Side-chain requirements of a minibinder against a Streptococcus sobrinus TetR regulator

The site studied on this TetR-family transcriptional regulator from Streptococcus sobrinus posed a mixed chemical problem. Aromatic and aliphatic side chains offered surface to bury, but they lay beside acidic and basic groups, which are costly to withdraw from water without a polar partner.

The target sequence was: MTLDIRQEIEEALFDLLAVRKSLKTISIAELSEHAQVSRRTFYRYYTSKERVLTAYIDRLLDNYFRQIQTIELTDFENIICFFMDYWTKEAERMKVLQEAELLGLVPNRFYKSLTKFRDIIVNTPWHPDNQDSKQLIYDSRYLVGGLYSILDEWLRCDYPEMDVEEITRLALKASRRMR

The starting minibinder, of 75 residues, was: DDDVAGLTPEELEEKERKERKKYDPDAPDNAGTEEALWNSDDLFGMTAEEYPKSEAGKYFLSFLLLLYFYFFLSS

Folding the sequences together gives this model.
Amino acid sequence: MTLDIRQEIEEALFDLLAVRKSLKTISIAELSEHAQVSRRTFYRYYTSKERVLTAYIDRLLDNYFRQIQTIELTDFENIICFFMDYWTKEAERMKVLQEAELLGLVPNRFYKSLTKFRDIIVNTPWHPDNQDSKQLIYDSRYLVGGLYSILDEWLRCDYPEMDVEEITRLALKASRRMR
Amino acid sequence: DDDVAGLTPEELEEKERKERKKYDPDAPDNAGTEEALWNSDDLFGMTAEEYPKSEAGKYFLSFLLLLYFYFFLSS
Repeated sequence: MTLDIRQEIEEALFDLLAVRKSLKTISIAELSEHAQVSRRTFYRYYTSKERVLTAYIDRLLDNYFRQIQTIELTDFENIICFFMDYWTKEAERMKVLQEAELLGLVPNRFYKSLTKFRDIIVNTPWHPDNQDSKQLIYDSRYLVGGLYSILDEWLRCDYPEMDVEEITRLALKASRRMR
Repeated sequence: DDDVAGLTPEELEEKERKERKKYDPDAPDNAGTEEALWNSDDLFGMTAEEYPKSEAGKYFLSFLLLLYFYFFLSS
């Protein structure tokens, strides 16, 4: 277990972001040097520094969708609990993104995935009734937008002092009040 | 085996220059790296045709079906 070059580059990106609070101020030369790789090696794995970040987020989202399949979900609030549990485990890196004004990339990549399925099934419902496909799109965006906003507020104002149980309780209460 | 062995320093430098140019995020019309970041539509490096058929797309679809169950069957 020597090195995963992708992990080294990713770690270097977050180290530099935590200090610079801006992606545009980080050069590929700096990123490569911090990761202890050549620029040639960097380009073997990524076309850009932006792809380092989007690849990380895509992986987190994919892991999220895979893991939620294995959890027994008995009601809607379990989705909220799982969301809070999953993303608060990434809080350190999410805080780095929040301070760099990049946390919005998380819902942005979700919305891109959603759009690709919208475009594929325009006149062919992935559900038998067919009339609910647009409603699901808007409901999904409402849910994700709300949960992202709660995560952003917590990272901005109450992390790390407020623990996961308390922020989850607040998210559940907010959800009940809006239904 | 002419991919790596036998390349002159000049040939290797030219190959590396072409590879960087091929993957350069600062290509024309990249008005800022952050704008390319937010507008990138390349999920997992896949095309719009590839992603829905992939394993990642499959799990995303399963999540959408889960939400449908709770939004429509519980309302």

Effects on binding were inferred from modelled complexes, so structures and outcomes alike were computed rather than measured. Initially, the binder's third helix lay against the target's hydrophobic surface, the preceding loop crossed charged residues, and the first two helices added peripheral contacts. A script chose the mutations and applied them to the working design, the best binder so far, which was replaced only when a variant improved on it.

Following Phe44→Leu and Ala48→Ser, the complex showed improved predicted binding. In the binder's loop, Leu44 kept the backbone hydrogen bond to target Asp58 and the packing against Asp58 and Asp62. Ser48 added a hydrogen bond to target Lys116, which alanine had only grazed. The binder also shifted, its Asp42 forming a salt bridge with target Arg51. Both mutations were carried forward, although this comparison could not separate their effects.

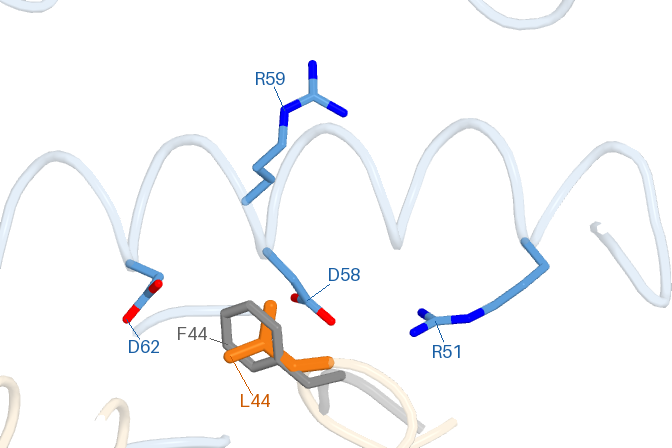
Phe44→Leu, with the old side chain in gray, the new one in orange, and target Arg51, Asp58, Arg59 and Asp62 in blue. The close-ups each come from a single predicted structure, whose polar contacts are dashed; the description keeps to bonds found in a majority of the models.

The affinity of the Leu44→Glu, Tyr70→His variant was estimated to be close to that of the working design. Glu44 retained the backbone bond but brought its negative charge near target Asp62. On the third helix, His70 still met target Phe76 and Ile79 and bonded to the Leu73 backbone. Gains and costs may have cancelled in the shifted pose, and neither mutation was kept.

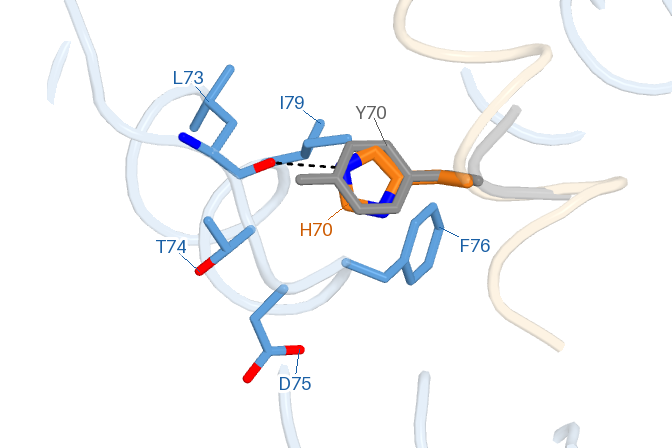
Tyr70→His beside target Leu73, Phe76 and Ile79.

With Tyr23→Phe and Leu43→Arg, predicted binding went down sharply. Removing the hydroxyl from the first helix's Tyr23 cost hydrogen bonds to target Lys49 and Glu50. In the loop, Arg43 gave up packing against target Lys112 and formed salt bridges with Asp58 and Asp62. These may not have repaid the cost of desolvating arginine, but either mutation could have been responsible, and both were discarded.

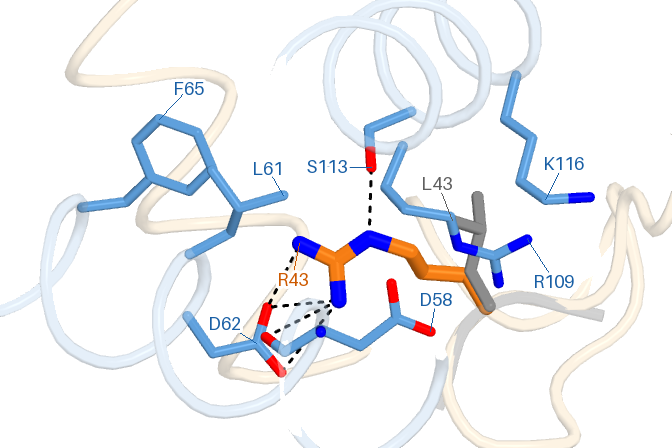
Leu43→Arg among target Asp58, Asp62, Ser113 and Lys116.

Following Leu65→Glu and Tyr68→Met, the binder was expected to bind about as tightly as the working design. On the third helix, Glu65 largely lost leucine's contact with target Trp126. Met68 forfeited a hydrogen bond to target His127 but still lay against Trp126, His127 and Leu136, suggesting that nonpolar bulk sufficed there. The pair was not retained.

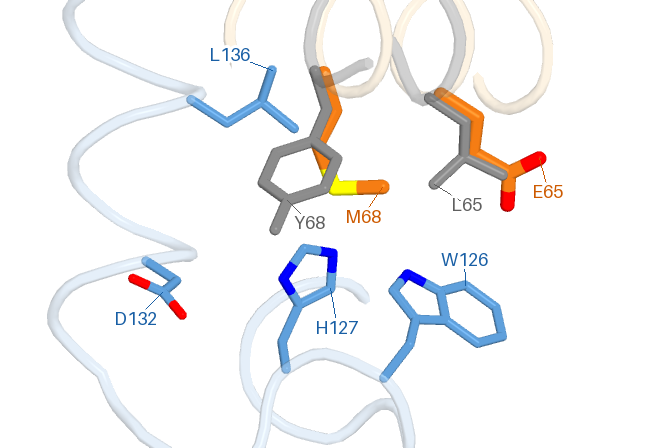
Tyr68→Met and Leu65→Glu near target Trp126, His127 and Leu136.

Glu19→Phe and Leu61→Met left the binder, by prediction, about equally potent at binding. Phe19, on the first helix, removed a negative charge near target Glu50 and contacted Arg39 instead of Ile28 as the pose moved. Met61, on the third helix, reached target Trp126 as well as Phe117. These plausible gains brought no net benefit and were not adopted.

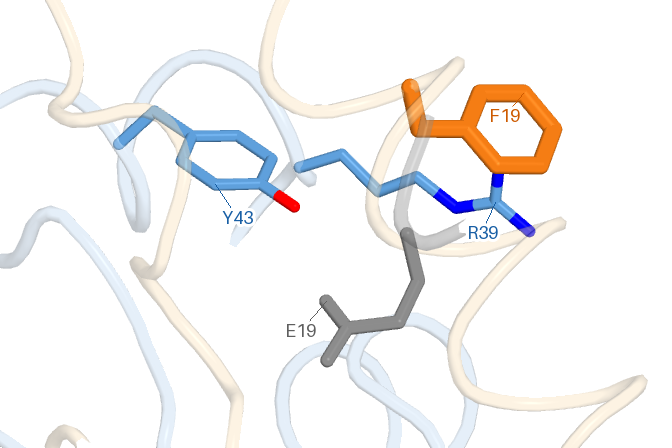
Glu19→Phe near target Arg39 and Tyr43, with the old binder laid onto the new pose.

The Glu19→Leu, Gly57→Ser variant, modelled against the target, gave no appreciable change in affinity. Leu19 also removed the like-charge pairing but only brushed target Arg39 and Tyr43, while Ser57 on the third helix met target Phe117 more fully than glycine had. The pose shifted, trading contacts elsewhere, and the working design stood.

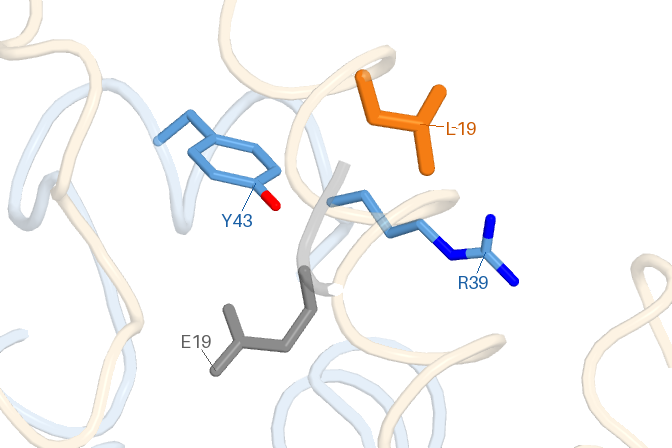
Glu19→Leu near target Arg39 and Tyr43, with the old binder superposed on the new pose.

Following Leu43→Val and Ser62→Gln, the modelled complex showed improved binding. The shorter Val43 stayed against target Lys112 and Lys116 but left Ser113, and Gln62 on the third helix lost serine's hydrogen bond to target Gln69. These local losses did not explain the gain. Nearby, binder Asp42 acquired a backbone hydrogen bond to target Arg109 and binder Pro52 reached target Lys116, so the loop may have settled more favorably. Both mutations were carried forward.

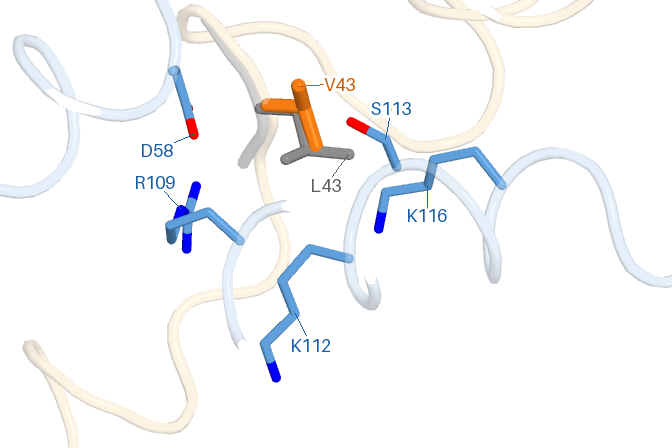
Leu43→Val beside target Arg109, Lys112, Ser113 and Lys116.

The Ser48→Ala variant's affinity was estimated to be near that of the working design. Alanine lost the hydrogen bond to target Lys116 while remaining in contact with it, implying that this bond contributed little. Ser48 stayed in place.

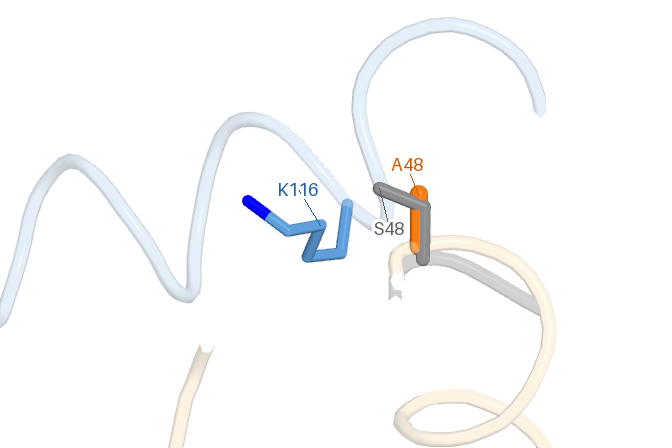
Ser48→Ala beside target Lys116.

With Glu19→Gln and Glu34→Gln, predicted binding held steady. Glu19 had only skimmed target Thr47, whereas Glu34 on the second helix had formed a salt bridge with target Lys24. Neither glutamine made a lasting contact, so that ion pair appeared dispensable. The variant was set aside.

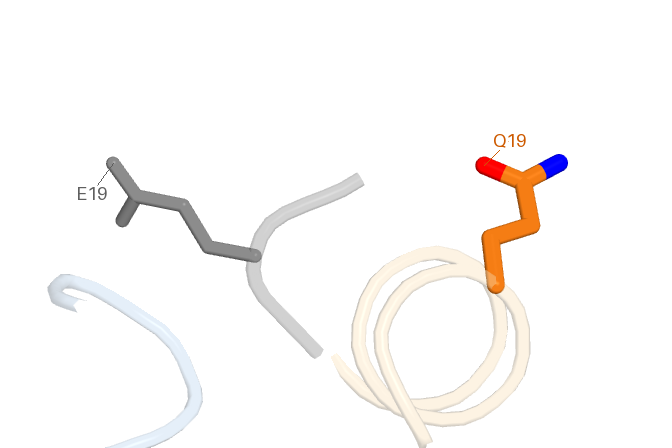
Glu19→Gln, with the old binder laid onto the new pose and no target residue close enough to draw.

Following Pro52→Leu and Leu61→Met, the binder was expected to hold the target about as tightly as before. Leu52 covered the same target residues as the loop proline, Lys116 and Phe117, and Met61 again extended to target Trp126. Extra nonpolar reach seemed to add little, and neither mutation was kept.

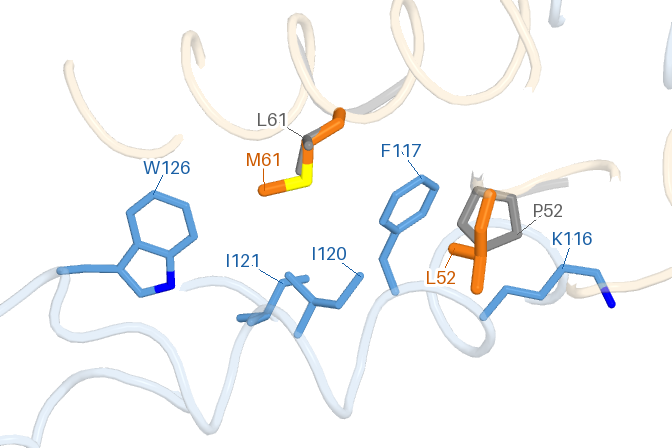
Pro52→Leu and Leu61→Met near target Lys116, Phe117 and Trp126.

Ala5→Glu and Ala56→Ser left predicted binding potency essentially level. Near the binder's amino terminus, previously unengaged position 5 gained a backbone hydrogen bond to target Arg44. Ser56, on the third helix, turned glancing contacts with target Asp62 and Arg66 into hydrogen bonds. Such bonds may merely have replaced those to water, and the working design was unchanged.

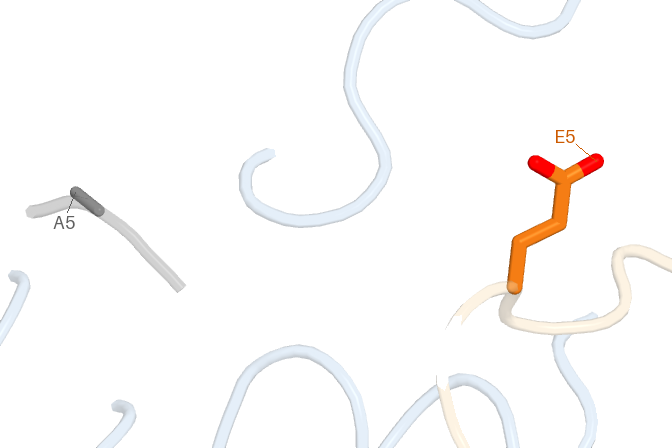
Ala5→Glu, with the old binder superposed on the new pose and no target residue within drawing range.

The Leu44→Phe variant, modelled against the target, gave a large loss in affinity. Phenylalanine preserved leucine's contacts and added target Arg59, but binder Asp42 lost its salt bridge to target Arg51, and binder Trp38 its backbone bond to target Lys112. The ring probably disturbed the seating of the loop. This reversion, which was rejected, pointed to Leu44 as the source of the first variant's gain.

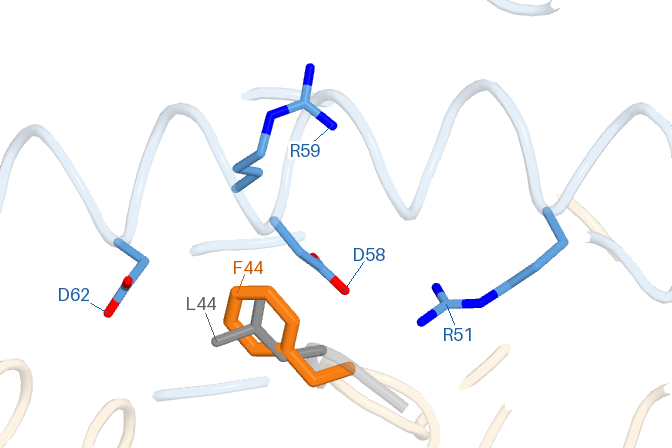
Leu44→Phe among target Arg51, Asp58, Arg59 and Asp62.

Following Gly32→Arg and Tyr51→Gln, predicted binding was severely impaired. Of these loop residues, Gly32 had made no stable contact, whereas Tyr51 had hydrogen-bonded to target Ser113 and rested against Lys116 and Phe117. The variant could not be placed reliably, so its contacts were unknown. Loss of either the aromatic ring or glycine's backbone freedom could have been responsible, and both mutations were dropped.

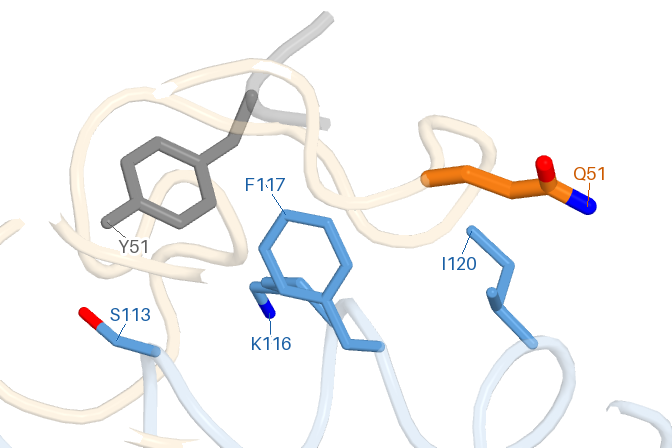
Tyr51→Gln near target Ser113, Lys116 and Phe117, with the variant laid onto the earlier design's pose.

The Leu64→Ile variant's affinity was estimated to be similar to the working design's. On the third helix, isoleucine kept the contact with target Leu114 and added Phe110 and Leu136. This hydrophobic patch apparently accepted either isomer, and leucine was retained.

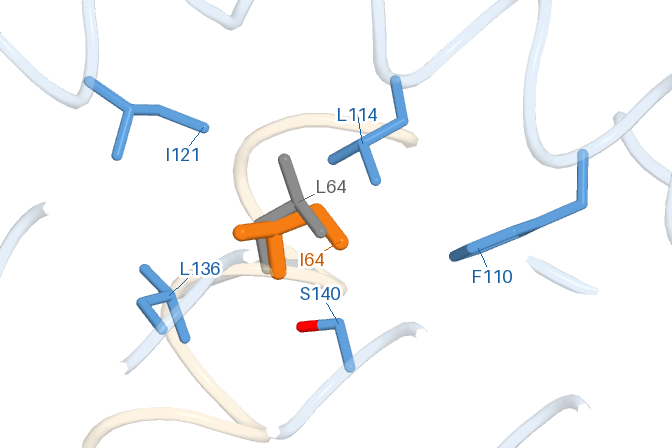
Leu64→Ile against target Phe110, Leu114 and Leu136.

With Asp24→Tyr, predicted binding went up. The aspartate, just beyond the first helix, had no steady partner. Tyrosine lay against target Tyr43 and Thr47 and hydrogen-bonded to the Tyr43 backbone. Binder Val4 and Leu12 also reached target Ser27, and binder Glu16 bonded to the backbone of target Ile28, suggesting that the ring helped anchor the amino-terminal region. The mutation was carried forward.

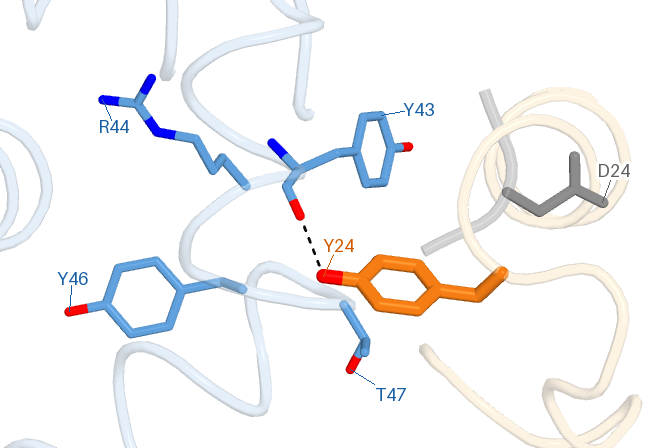
Asp24→Tyr beside target Tyr43, Arg44, Tyr46 and Thr47.

Following Ala56→Lys and Phe63→Tyr, the binder was expected to bind far less tightly. Lys56 contacted target Asp62 but put a positive charge where alanine had been near Arg66. Tyr63 kept phenylalanine's contacts with target Phe65, Ile68 and Phe110, possibly burying an unpaired hydroxyl. Binder Asp42 also switched its salt bridge from target Arg51 to Arg109. Neither third-helix mutation could be blamed alone, and neither was kept.

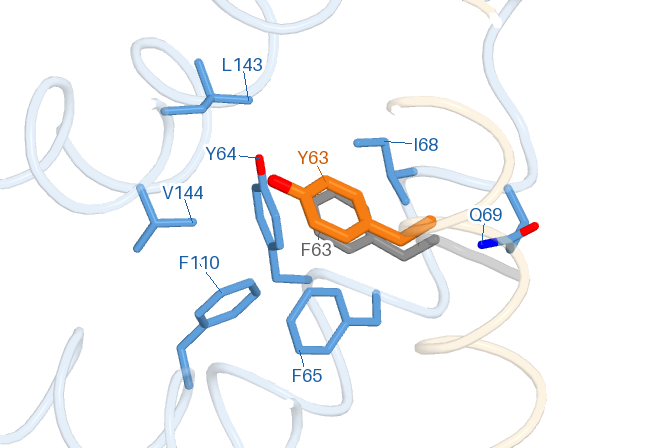
Phe63→Tyr among target Phe65, Ile68 and Phe110.

The best design combined Asp24→Tyr, Leu43→Val, Phe44→Leu, Ala48→Ser and Ser62→Gln. It was predicted to bind far better than the starting design, with a confidently modelled interface.

Its sequence was: DDDVAGLTPEELEEKERKERKKYYPDAPDNAGTEEALWNSDDVLGMTSEEYPKSEAGKYFLQFLLLLYFYFFLSS

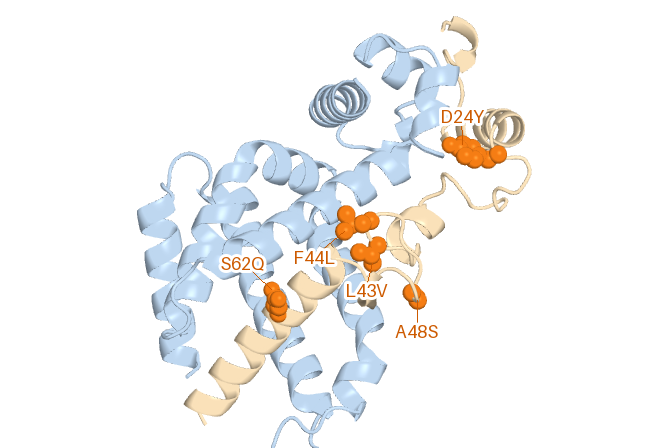
The final complex, with the target in pale blue, the binder in pale orange, and side chains that differ from the start as orange spheres.

Taken together, the predictions favored a binder whose hydrophobic third helix, including Tyr59, Phe60, Phe63 and Leu64, covered the target surface around Phe65, Phe110, Leu114 and Phe117. Other nonpolar side chains were tolerated at binder positions 61, 64 and 68. In the loop, the favored arrangement had leucine rather than an aromatic ring at 44, valine at 43 (tested only alongside Gln62) and tyrosine at 51. Binder Asp41 and Asp42 paired with target Lys116 and Arg51, and binder Leu37 and Trp38 covered target Leu105, although these four binder positions were never varied. Tyrosine at 24 supplied a further anchor on target Tyr43.

The predictions disfavored phenylalanine at binder position 44 and, as unresolved pairs, Phe23 with Arg43, Arg32 with Gln51, and Lys56 with Tyr63. They were largely indifferent to the changes tried at binder positions 5, 19, 34 and 48, so an added hydrogen bond or salt bridge was not in itself a reason to expect tighter binding.